Biochemist: The target is a eukaryotic AAA ATPase AAA+ lid domain-containing protein.

Target: MADRRGAAAAVEKRIYIPLPDEPCRRQLLEINLRGVKVDASLDLDAMAKSLEGYSGADVTTLCRDAALMSMRRRIRGLRPDEIRSLPPEELDVPITAEDLTAARNKISPSVSQADVKKYLEWMNEYGSA

Starting binder: DPSDEDKEIVKALAYRLLKLARESGDEKMEKFVEKFLEEAEDEDDEDKLEDMLYILLMVLRKYIAKIRKNR

Co-folded model of the target and the binder:
Amino acid sequence: MADRRGAAAAVEKRIYIPLPDEPCRRQLLEINLRGVKVDASLDLDAMAKSLEGYSGADVTTLCRDAALMSMRRRIRGLRPDEIRSLPPEELDVPITAEDLTAARNKISPSVSQADVKKYLEWMNEYGSA
Amino acid sequence: DPSDEDKEIVKALAYRLLKLARESGDEKMEKFVEKFLEEAEDEDDEDKLEDMLYILLMVLRKYIAKIRKNR
């Protein structure tokens, strides 16, 4: 685990996992949205491009938050007893680009681009086989 | 308290799934939801409650699709 004294100590015994590139982020979006209804106009290529600097865990969290946002959008203003009476089909609302964008704006990237460059330099020195 | 509101939403959605399971005669789903409700009642961590909401949403979607297919 990283401590506050230095990044080199944080990676001493661990293999640095590189941040996903754009094609990998695109695949992560598909994997994490599998089984969730998505709006047909959702442009996952554009979304993957916008997620530079996000880790795989960040992409997973983003997809989870977006799915919750679509559900919360449907139940906004409803009382718990109204939610209990809601037809289940009303909760199966497609995730929109707006839902993913809102989730992205809520989640900061795990590392800055400057920090990404430093991690890559460490990978070349400490993390290679 | 935001965690109290999230807890009530989790419980409301869980009760909705429970109603669906009872209408289907699905005892395994009933037991799953009853255990889920017990865990939700004791959970005060907002991040965990959001994870529970996500699980409920995914289970509800799959269960609705299953029932629709088996009409």
């Amino acid at each position: 685990m990283a401590d506050r004294r230095g990044a080199a100590a944080a990676v001493e015994k661990r293999i640095y996992i590189p941040l996903p590139d754009e094609p990998c982020r695109r695949q992560l979006l598909e994997i994490n949205l599998r089984g969730v209804k998505v709006d047909a106009s959702l442009d996952l290529d554009a979304m993957a491009k916008s997620l530079e600097g996000y880790s795989g865990a960040d992409v997973t969290t983003l997809c989870r938050d977006a799915a919750l946002m679509s559900m919360r959008r449907r139940i906004r203003g409803l009382r718990p007893d109204e939610i209990r009476s809601l037809p289940p089909e009303e909760l199966d609302v497609p995730i929109t680009a707006e839902d993913l964008t809102a989730a992205r704006n809520k989640i900061s990237p795990s590392v800055s681009q400057a920090d990404v460059k430093k991690y890559l330099e460490w990978m070349n020195e400490y993390g290679s086989a | 308290d935001p965690s109290d509101e999230d807890k009530e939403i989790v419980k409301a959605l869980a009760y909705r799934l429970l109603k669906l399971a009872r209408e289907s005669g699905d005892e395994k789903m009933e037991k799953f939801v009853e255990k889920f409700l017990e865990e939700a009642e004791d959970e005060d961590d907002e991040d965990k409650l959001e994870d529970m909401l996500y699980i409920l949403l995914m289970v509800l979607r799959k269960y609705i699709a299953k029932i629709r297919k088996n009409r």

Structural biologist: All structures and binding outcomes here are computer predictions, not measurements.

Biochemist: Does changing the binder's Y to W at position 15 (helix 1) and I to Y at position 64 (helix 3) weaken or strengthen association?

Structural biologist: Neither, in the prediction. Neither design docks convincingly, so contacts offer no explanation. The starting binder remains our reference.

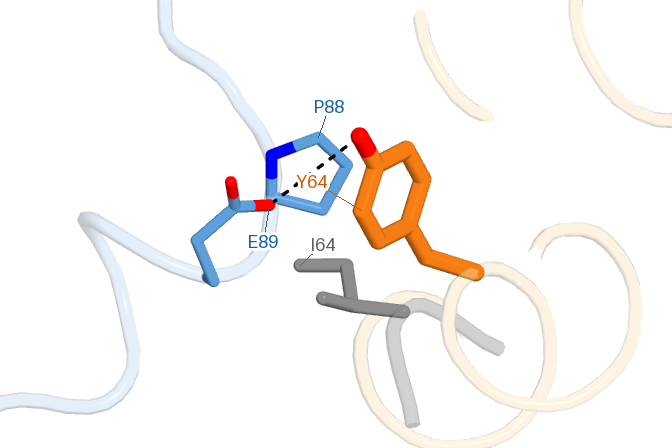
I to Y at position 64 near target P88 and E89, with the old side chain gray, the new orange and target residues blue. Throughout, dashed lines are the polar contacts of just the one model drawn; only those that persist from model to model count as bonds in the text.

Biochemist: What do R to L at position 16 (helix 1), plus M to K at position 52 and M to R at position 58 (helix 3), do to affinity?

Structural biologist: They raise predicted affinity, making this variant the reference. L16 grazes target I83, R84, L86, P88 and L91, a largely hydrophobic patch that may prefer leucine to arginine. R58 brushes target I31, N32 and R34, while K52 has no consistent partner. Individual contributions are unclear.

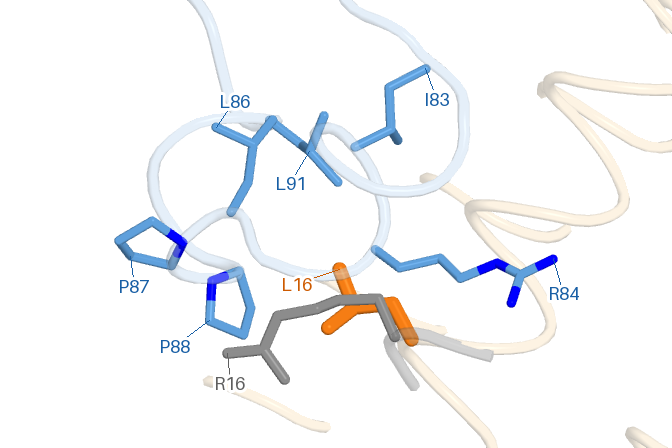
R to L at position 16, beside target I83, L86 and L91.

Biochemist: Binder I9 in helix 1 meets target I75; in helix 3, L57 meets target M71 and R61 salt-bridges target D92. Would I to M at position 9, L to I at position 57 and R to I at position 61 destabilise the complex?

Structural biologist: Yes, severely, the prediction says. No reliable placement remains, perhaps because a charge pair disappears while two hydrophobic contacts change shape.

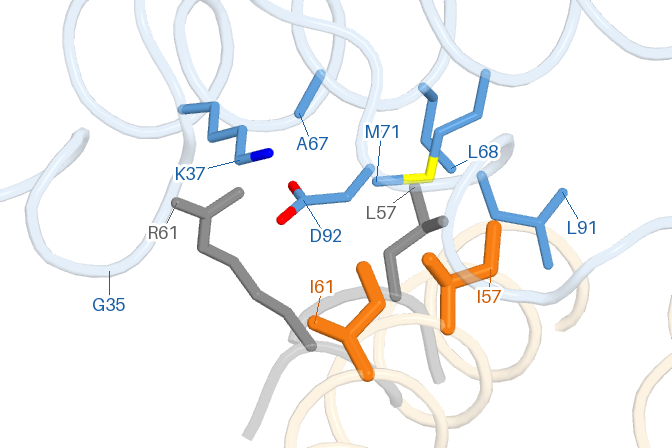
R to I at position 61 and L to I at position 57, near target D92 and M71.

Biochemist: Binder L13 touches target L91, E50 pairs with target R64 and R72, and Y54 hydrogen-bonds to target N32's backbone. Take L to F at position 13, E to I at position 50 and Y to Q at position 54: gain, loss or neutral?

Structural biologist: A predicted loss, with docking uncertain. Removing an acid and an aromatic ring beside target R64 may cost both attraction and packing.

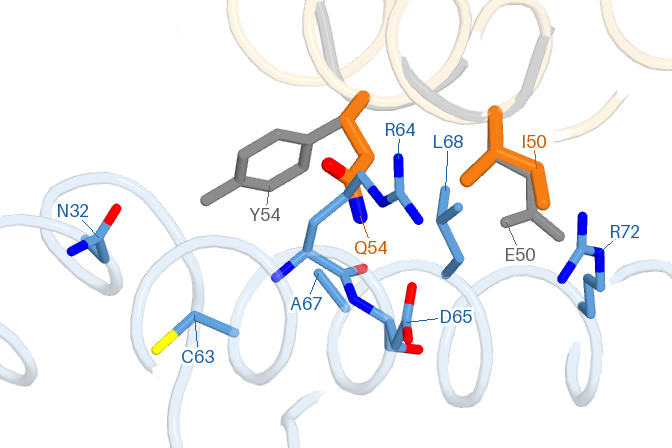
Y to Q at position 54 and E to I at position 50, overlaid on the reference near target N32, R64 and R72.

Biochemist: Returning to that acid and the lightly engaged binder R58, do E to D at position 50 and R to M at position 58 weaken or strengthen association?

Structural biologist: Neither, as modelled. The shorter D50 keeps its bridge to target R72 but not R64, and M58 disengages. Binder D47 and Y54 also lose polar contacts, apparently tolerably.

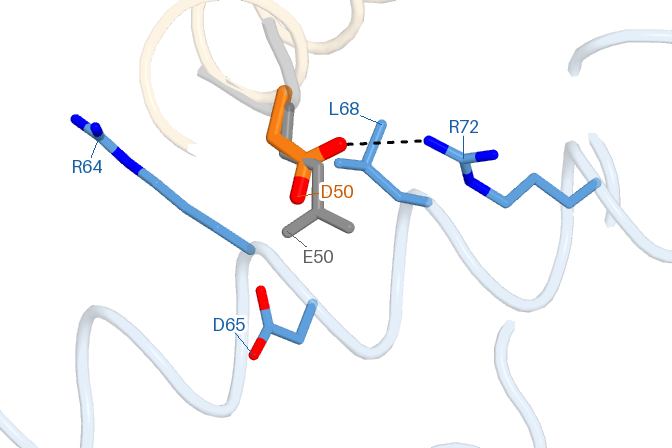
E to D at position 50, among target R64, L68 and R72.

Biochemist: In helix 1, D6 pairs with target R72, and K19 lacks a partner. What do D to W at position 6 and K to D at position 19 do to affinity?

Structural biologist: Predicted affinity holds steady. W6 lies against target L68 and R72, and D19 bridges to target R84, possibly offsetting two lost bridges to target R72.

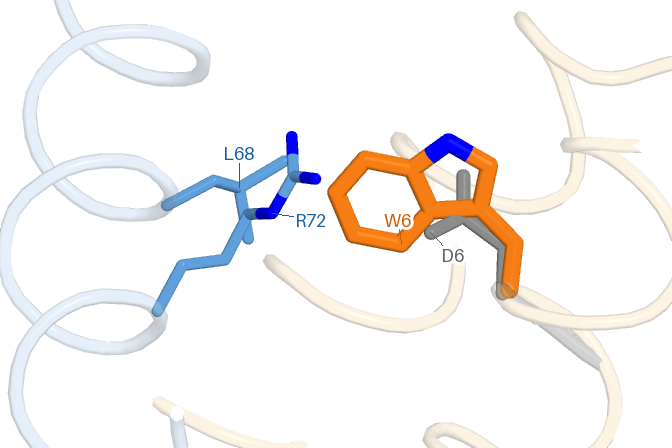
D to W at position 6 near target L68 and R72, with the reference overlaid on the new pose.

Biochemist: Binder A12 meets target P80 and I83, Y54 rests on target R64 and A67, and R58 skims target N32. Would A to Y at position 12, Y to D at position 54 and R to W at position 58 destabilise the complex?

Structural biologist: Yes, predicted stability falls, leaving no clear docking. Two bulky rings may crowd the interface, while aspartate probably cannot replace tyrosine's packing.

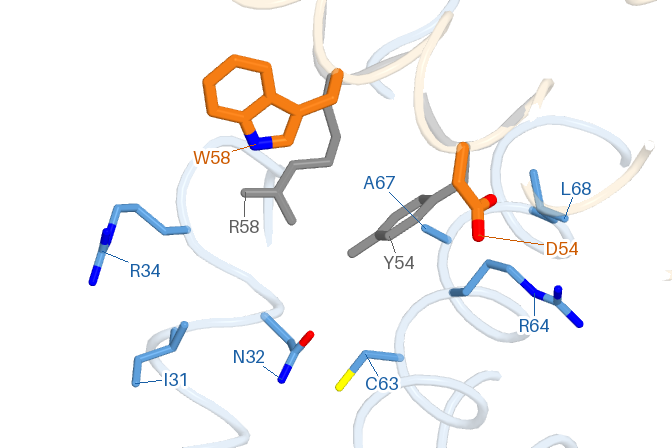
Y to D at position 54 and R to W at position 58, overlaid on the reference near target N32 and R64.

Biochemist: Binder E50 pairs with the target arginines, and R61 lies along target G35 to K37 and D92. How would you label E to D at position 50 with R to Y at position 61?

Structural biologist: A predicted gain, and the new reference. Y61 packs against target V36 and D92, D50 retains target R72, and R58 now bonds to target R34's backbone. Since D50 appeared in a neutral variant, the ring seems the likelier contributor.

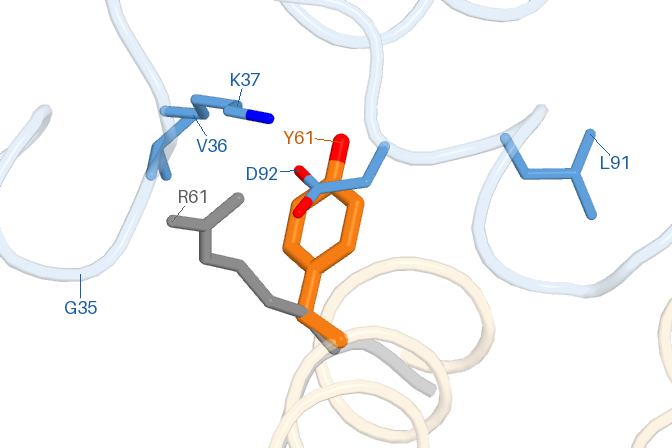
R to Y at position 61, beside target V36 and D92.

Biochemist: Binder D47 and D51 in helix 3 salt-bridge target R64; Y61 covers target V36. Do D to A at position 47, D to N at position 51 and Y to F at position 61 weaken or strengthen association?

Structural biologist: They greatly weaken modelled association, and docking becomes unreliable. Neutralising both acids could be responsible, as could removing the hydroxyl.

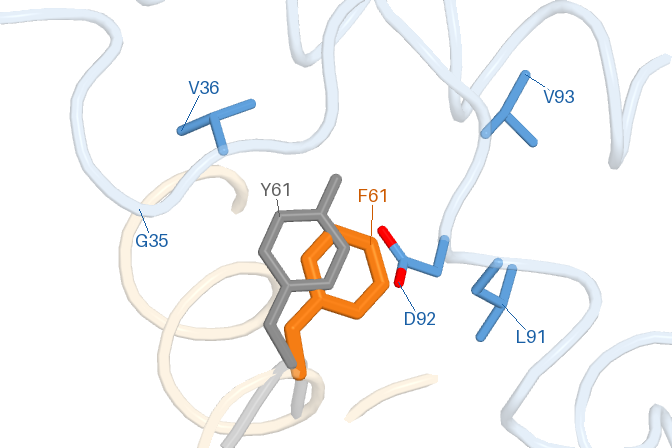
Y to F at position 61, overlaid on the reference near target V36 and D92.

Biochemist: Binder A12 touches target I83, and L53 touches target L68. What do A to K at position 12 and L to F at position 53 do to affinity?

Structural biologist: Computed affinity drops sharply, without a dependable pose. Both sites may be too snug for larger residues.

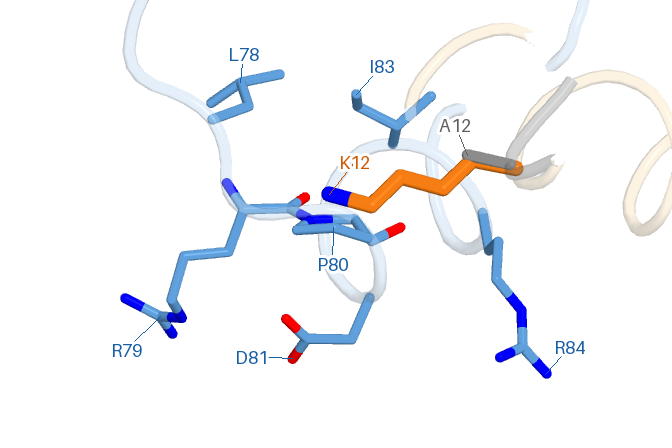
A to K at position 12, overlaid on the reference near target P80 and I83.

Biochemist: Binder Y15 leans on target R84, and L57 on target A67 and M71. Would Y to P at position 15 and L to W at position 57 destabilise the complex?

Structural biologist: Yes, badly, with no convincing complex predicted. Proline probably disrupts helix 1, and tryptophan may overfill leucine's space.

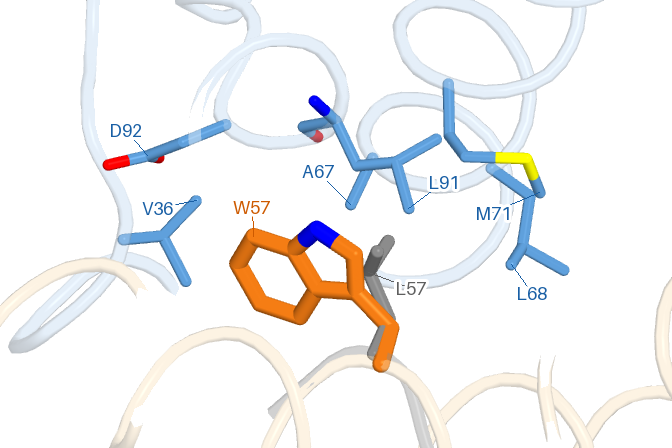
L to W at position 57, overlaid on the reference near target A67 and M71.

Biochemist: Binder D6 pairs with target R72; L13 contacts target M71 and L91. Is D to T at position 6 with L to M at position 13 a gain, loss or neutral?

Structural biologist: Neutral, by prediction. T6 hydrogen-bonds to target R72 and M13 keeps target L91, plausibly preserving enough of each role.

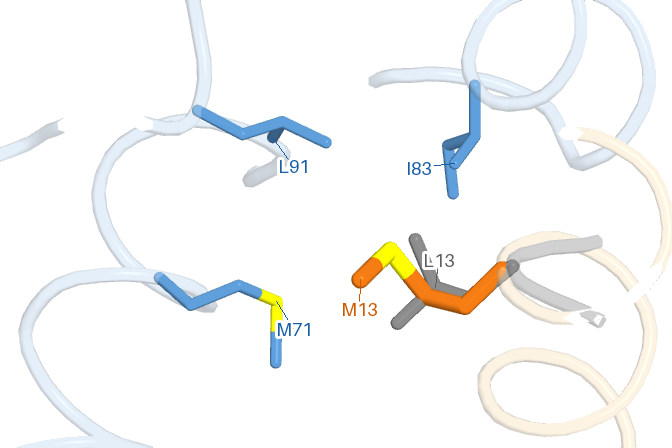
L to M at position 13, near target M71 and L91.

Biochemist: Late in helix 3, L60 meets target L91, and I64 meets target P88 and E89. Do L to Y at position 60 and I to Y at position 64 weaken or strengthen association?

Structural biologist: They weaken predicted association considerably. Y60 bonds to target P88's backbone, but Y64 only grazes target E89, and binder L20 loses target P88. The rings probably fit poorly.

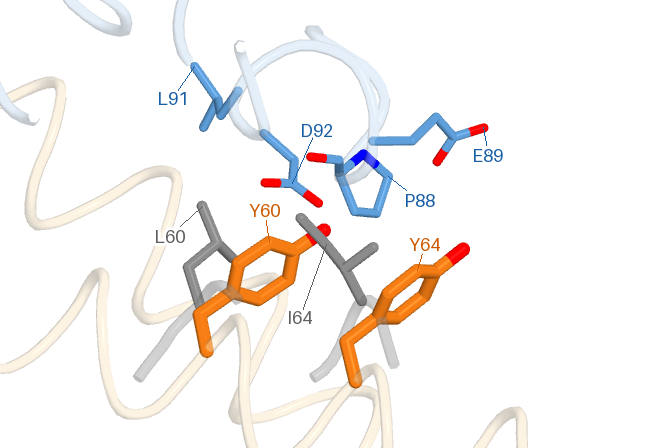
I to Y at position 64 and L to Y at position 60, around target P88 and L91.

Biochemist: Binder P2, in a loop, has no regular contact, while I64 sits on target P88 and E89. What do P to A at position 2 and I to L at position 64 do to affinity?

Structural biologist: Expected affinity rises, and both join the reference. A2 stays unengaged, while L64 adds target D92, L60 gains target P88 and L16 gains target R84. Leucine's different branching may improve the seating, though neither change is isolated.

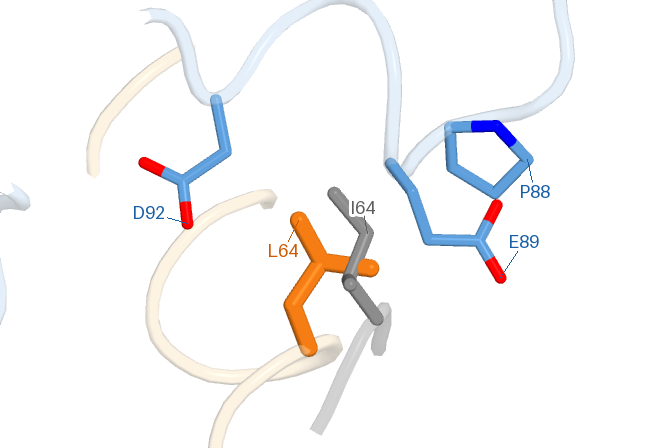
I to L at position 64, against target P88, E89 and D92.

Biochemist: Neither binder K19 nor F36, in helix 2, steadily contacts the target. Would K to R at position 19 and F to T at position 36 destabilise the complex?

Structural biologist: No, it is predicted to be stabilised, and this becomes the reference. R19 hydrogen-bonds to target R84's backbone, perhaps through its longer reach. T36 finds no partner but could contribute indirectly.

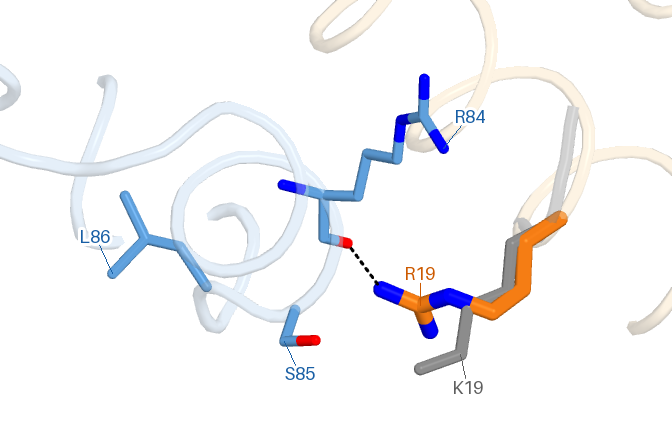
K to R at position 19, beside target R84 and S85.

Biochemist: Binder L53 contacts target L68 and M71; Y61 contacts target V36 and D92. How would you label L to I at position 53 with Y to S at position 61?

Structural biologist: A large predicted loss. I53 loses target M71, and S61 bonds to target D92 but abandons V36. That bond apparently cannot replace the packing.

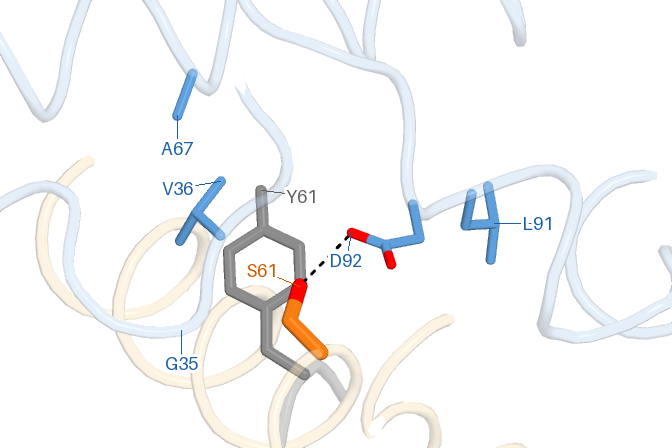
Y to S at position 61, near target V36 and D92.

Biochemist: Binder E8 brushes target P80, and L53 has that hydrophobic seat. Do E to Q at position 8 and L to E at position 53 weaken or strengthen association?

Structural biologist: They weaken it, as computed. The binder shifts, Q8 disengages, and E53 pairs with target R72 and R76. Those bridges seemingly cannot repay leaving target L68 and M71.

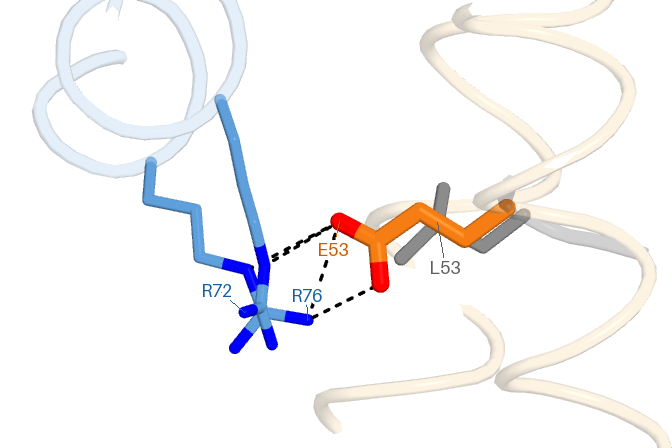
L to E at position 53 near target R72 and R76, with the reference overlaid on the new pose.

Biochemist: Binder L16 touches target R84, D47 pairs with target R64, and L53 covers target L68. What do L to N at position 16, D to R at position 47 and L to Y at position 53 do to affinity?

Structural biologist: Predicted affinity plunges. N16 bonds to the target backbone at R84 and L86, but R47 loses contact and Y53 only skims the surface. Charge repulsion and poorer packing may both contribute.

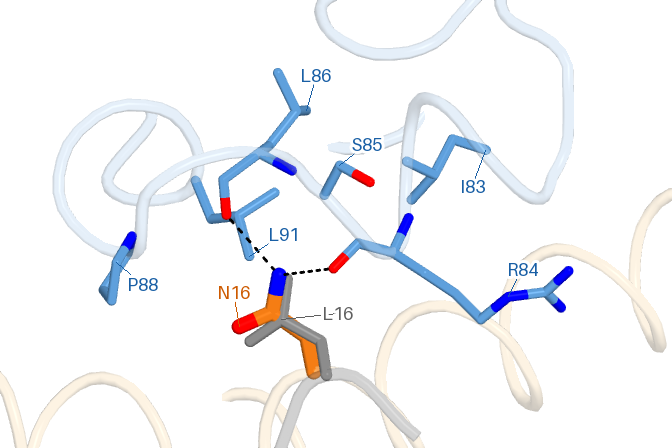
L to N at position 16, beside target R84 and L86.

Biochemist: Binder Y54 rests on target R64 and A67, and Y61 on target V36 and D92. Would Y to F at positions 54 and 61 destabilise the complex?

Structural biologist: Yes, greatly, in the prediction. Both rings keep their partners, so the contacts don't explain why losing the hydroxyls matters.

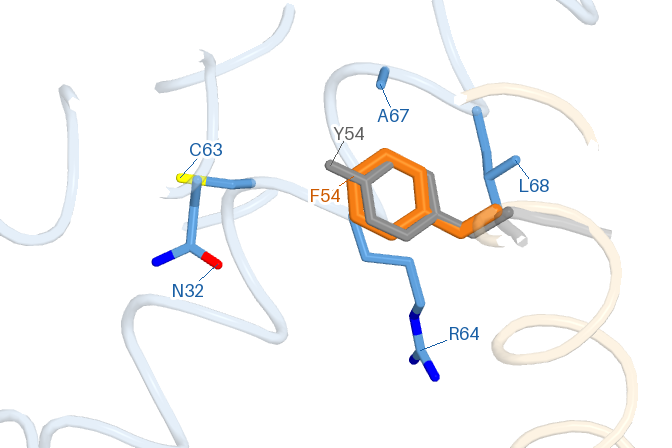
Y to F at position 54, near target N32, R64 and A67.

Biochemist: Which design is best overall?

Structural biologist: The reference carrying A2, L16, R19, T36, D50, K52, R58, Y61 and L64, predicted to bind far better than the start.

Its sequence: DASDEDKEIVKALAYLLLRLARESGDEKMEKFVEKTLEEAEDEDDEDKLDDKLYILLRVLYKYLAKIRKNR

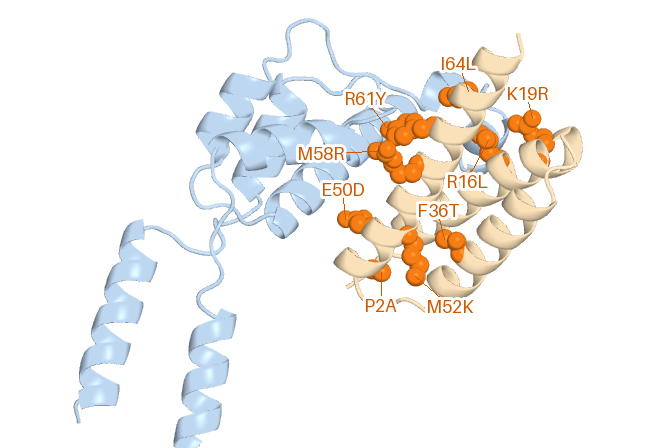
The final complex, with the target pale blue, the binder pale orange and changed side chains as orange spheres.

Biochemist: What does this target want from a binder?

Structural biologist: The predictions favor hydrophobic packing from helices 1 and 3: leucines at 53 and 57 around target M71, leucines at 20, 60 and 64 around target P88, I9 against target I75, and a small residue at 12. Binder Y15, L16 and R19 gather around target R84.

They also favor tyrosines at 54 and 61, acids at 47, 50 and 51 facing target R64 and R72, and R58 reaching the target backbone. Binder position 6 seems tolerant.

Because the changes come in groups, single-position lessons are inferences, but the predictions discourage extra bulk at 12, 53, 57 and 60, charge at 53, proline within helix 1, removing both tyrosine hydroxyls, and trading packing for polar bonds.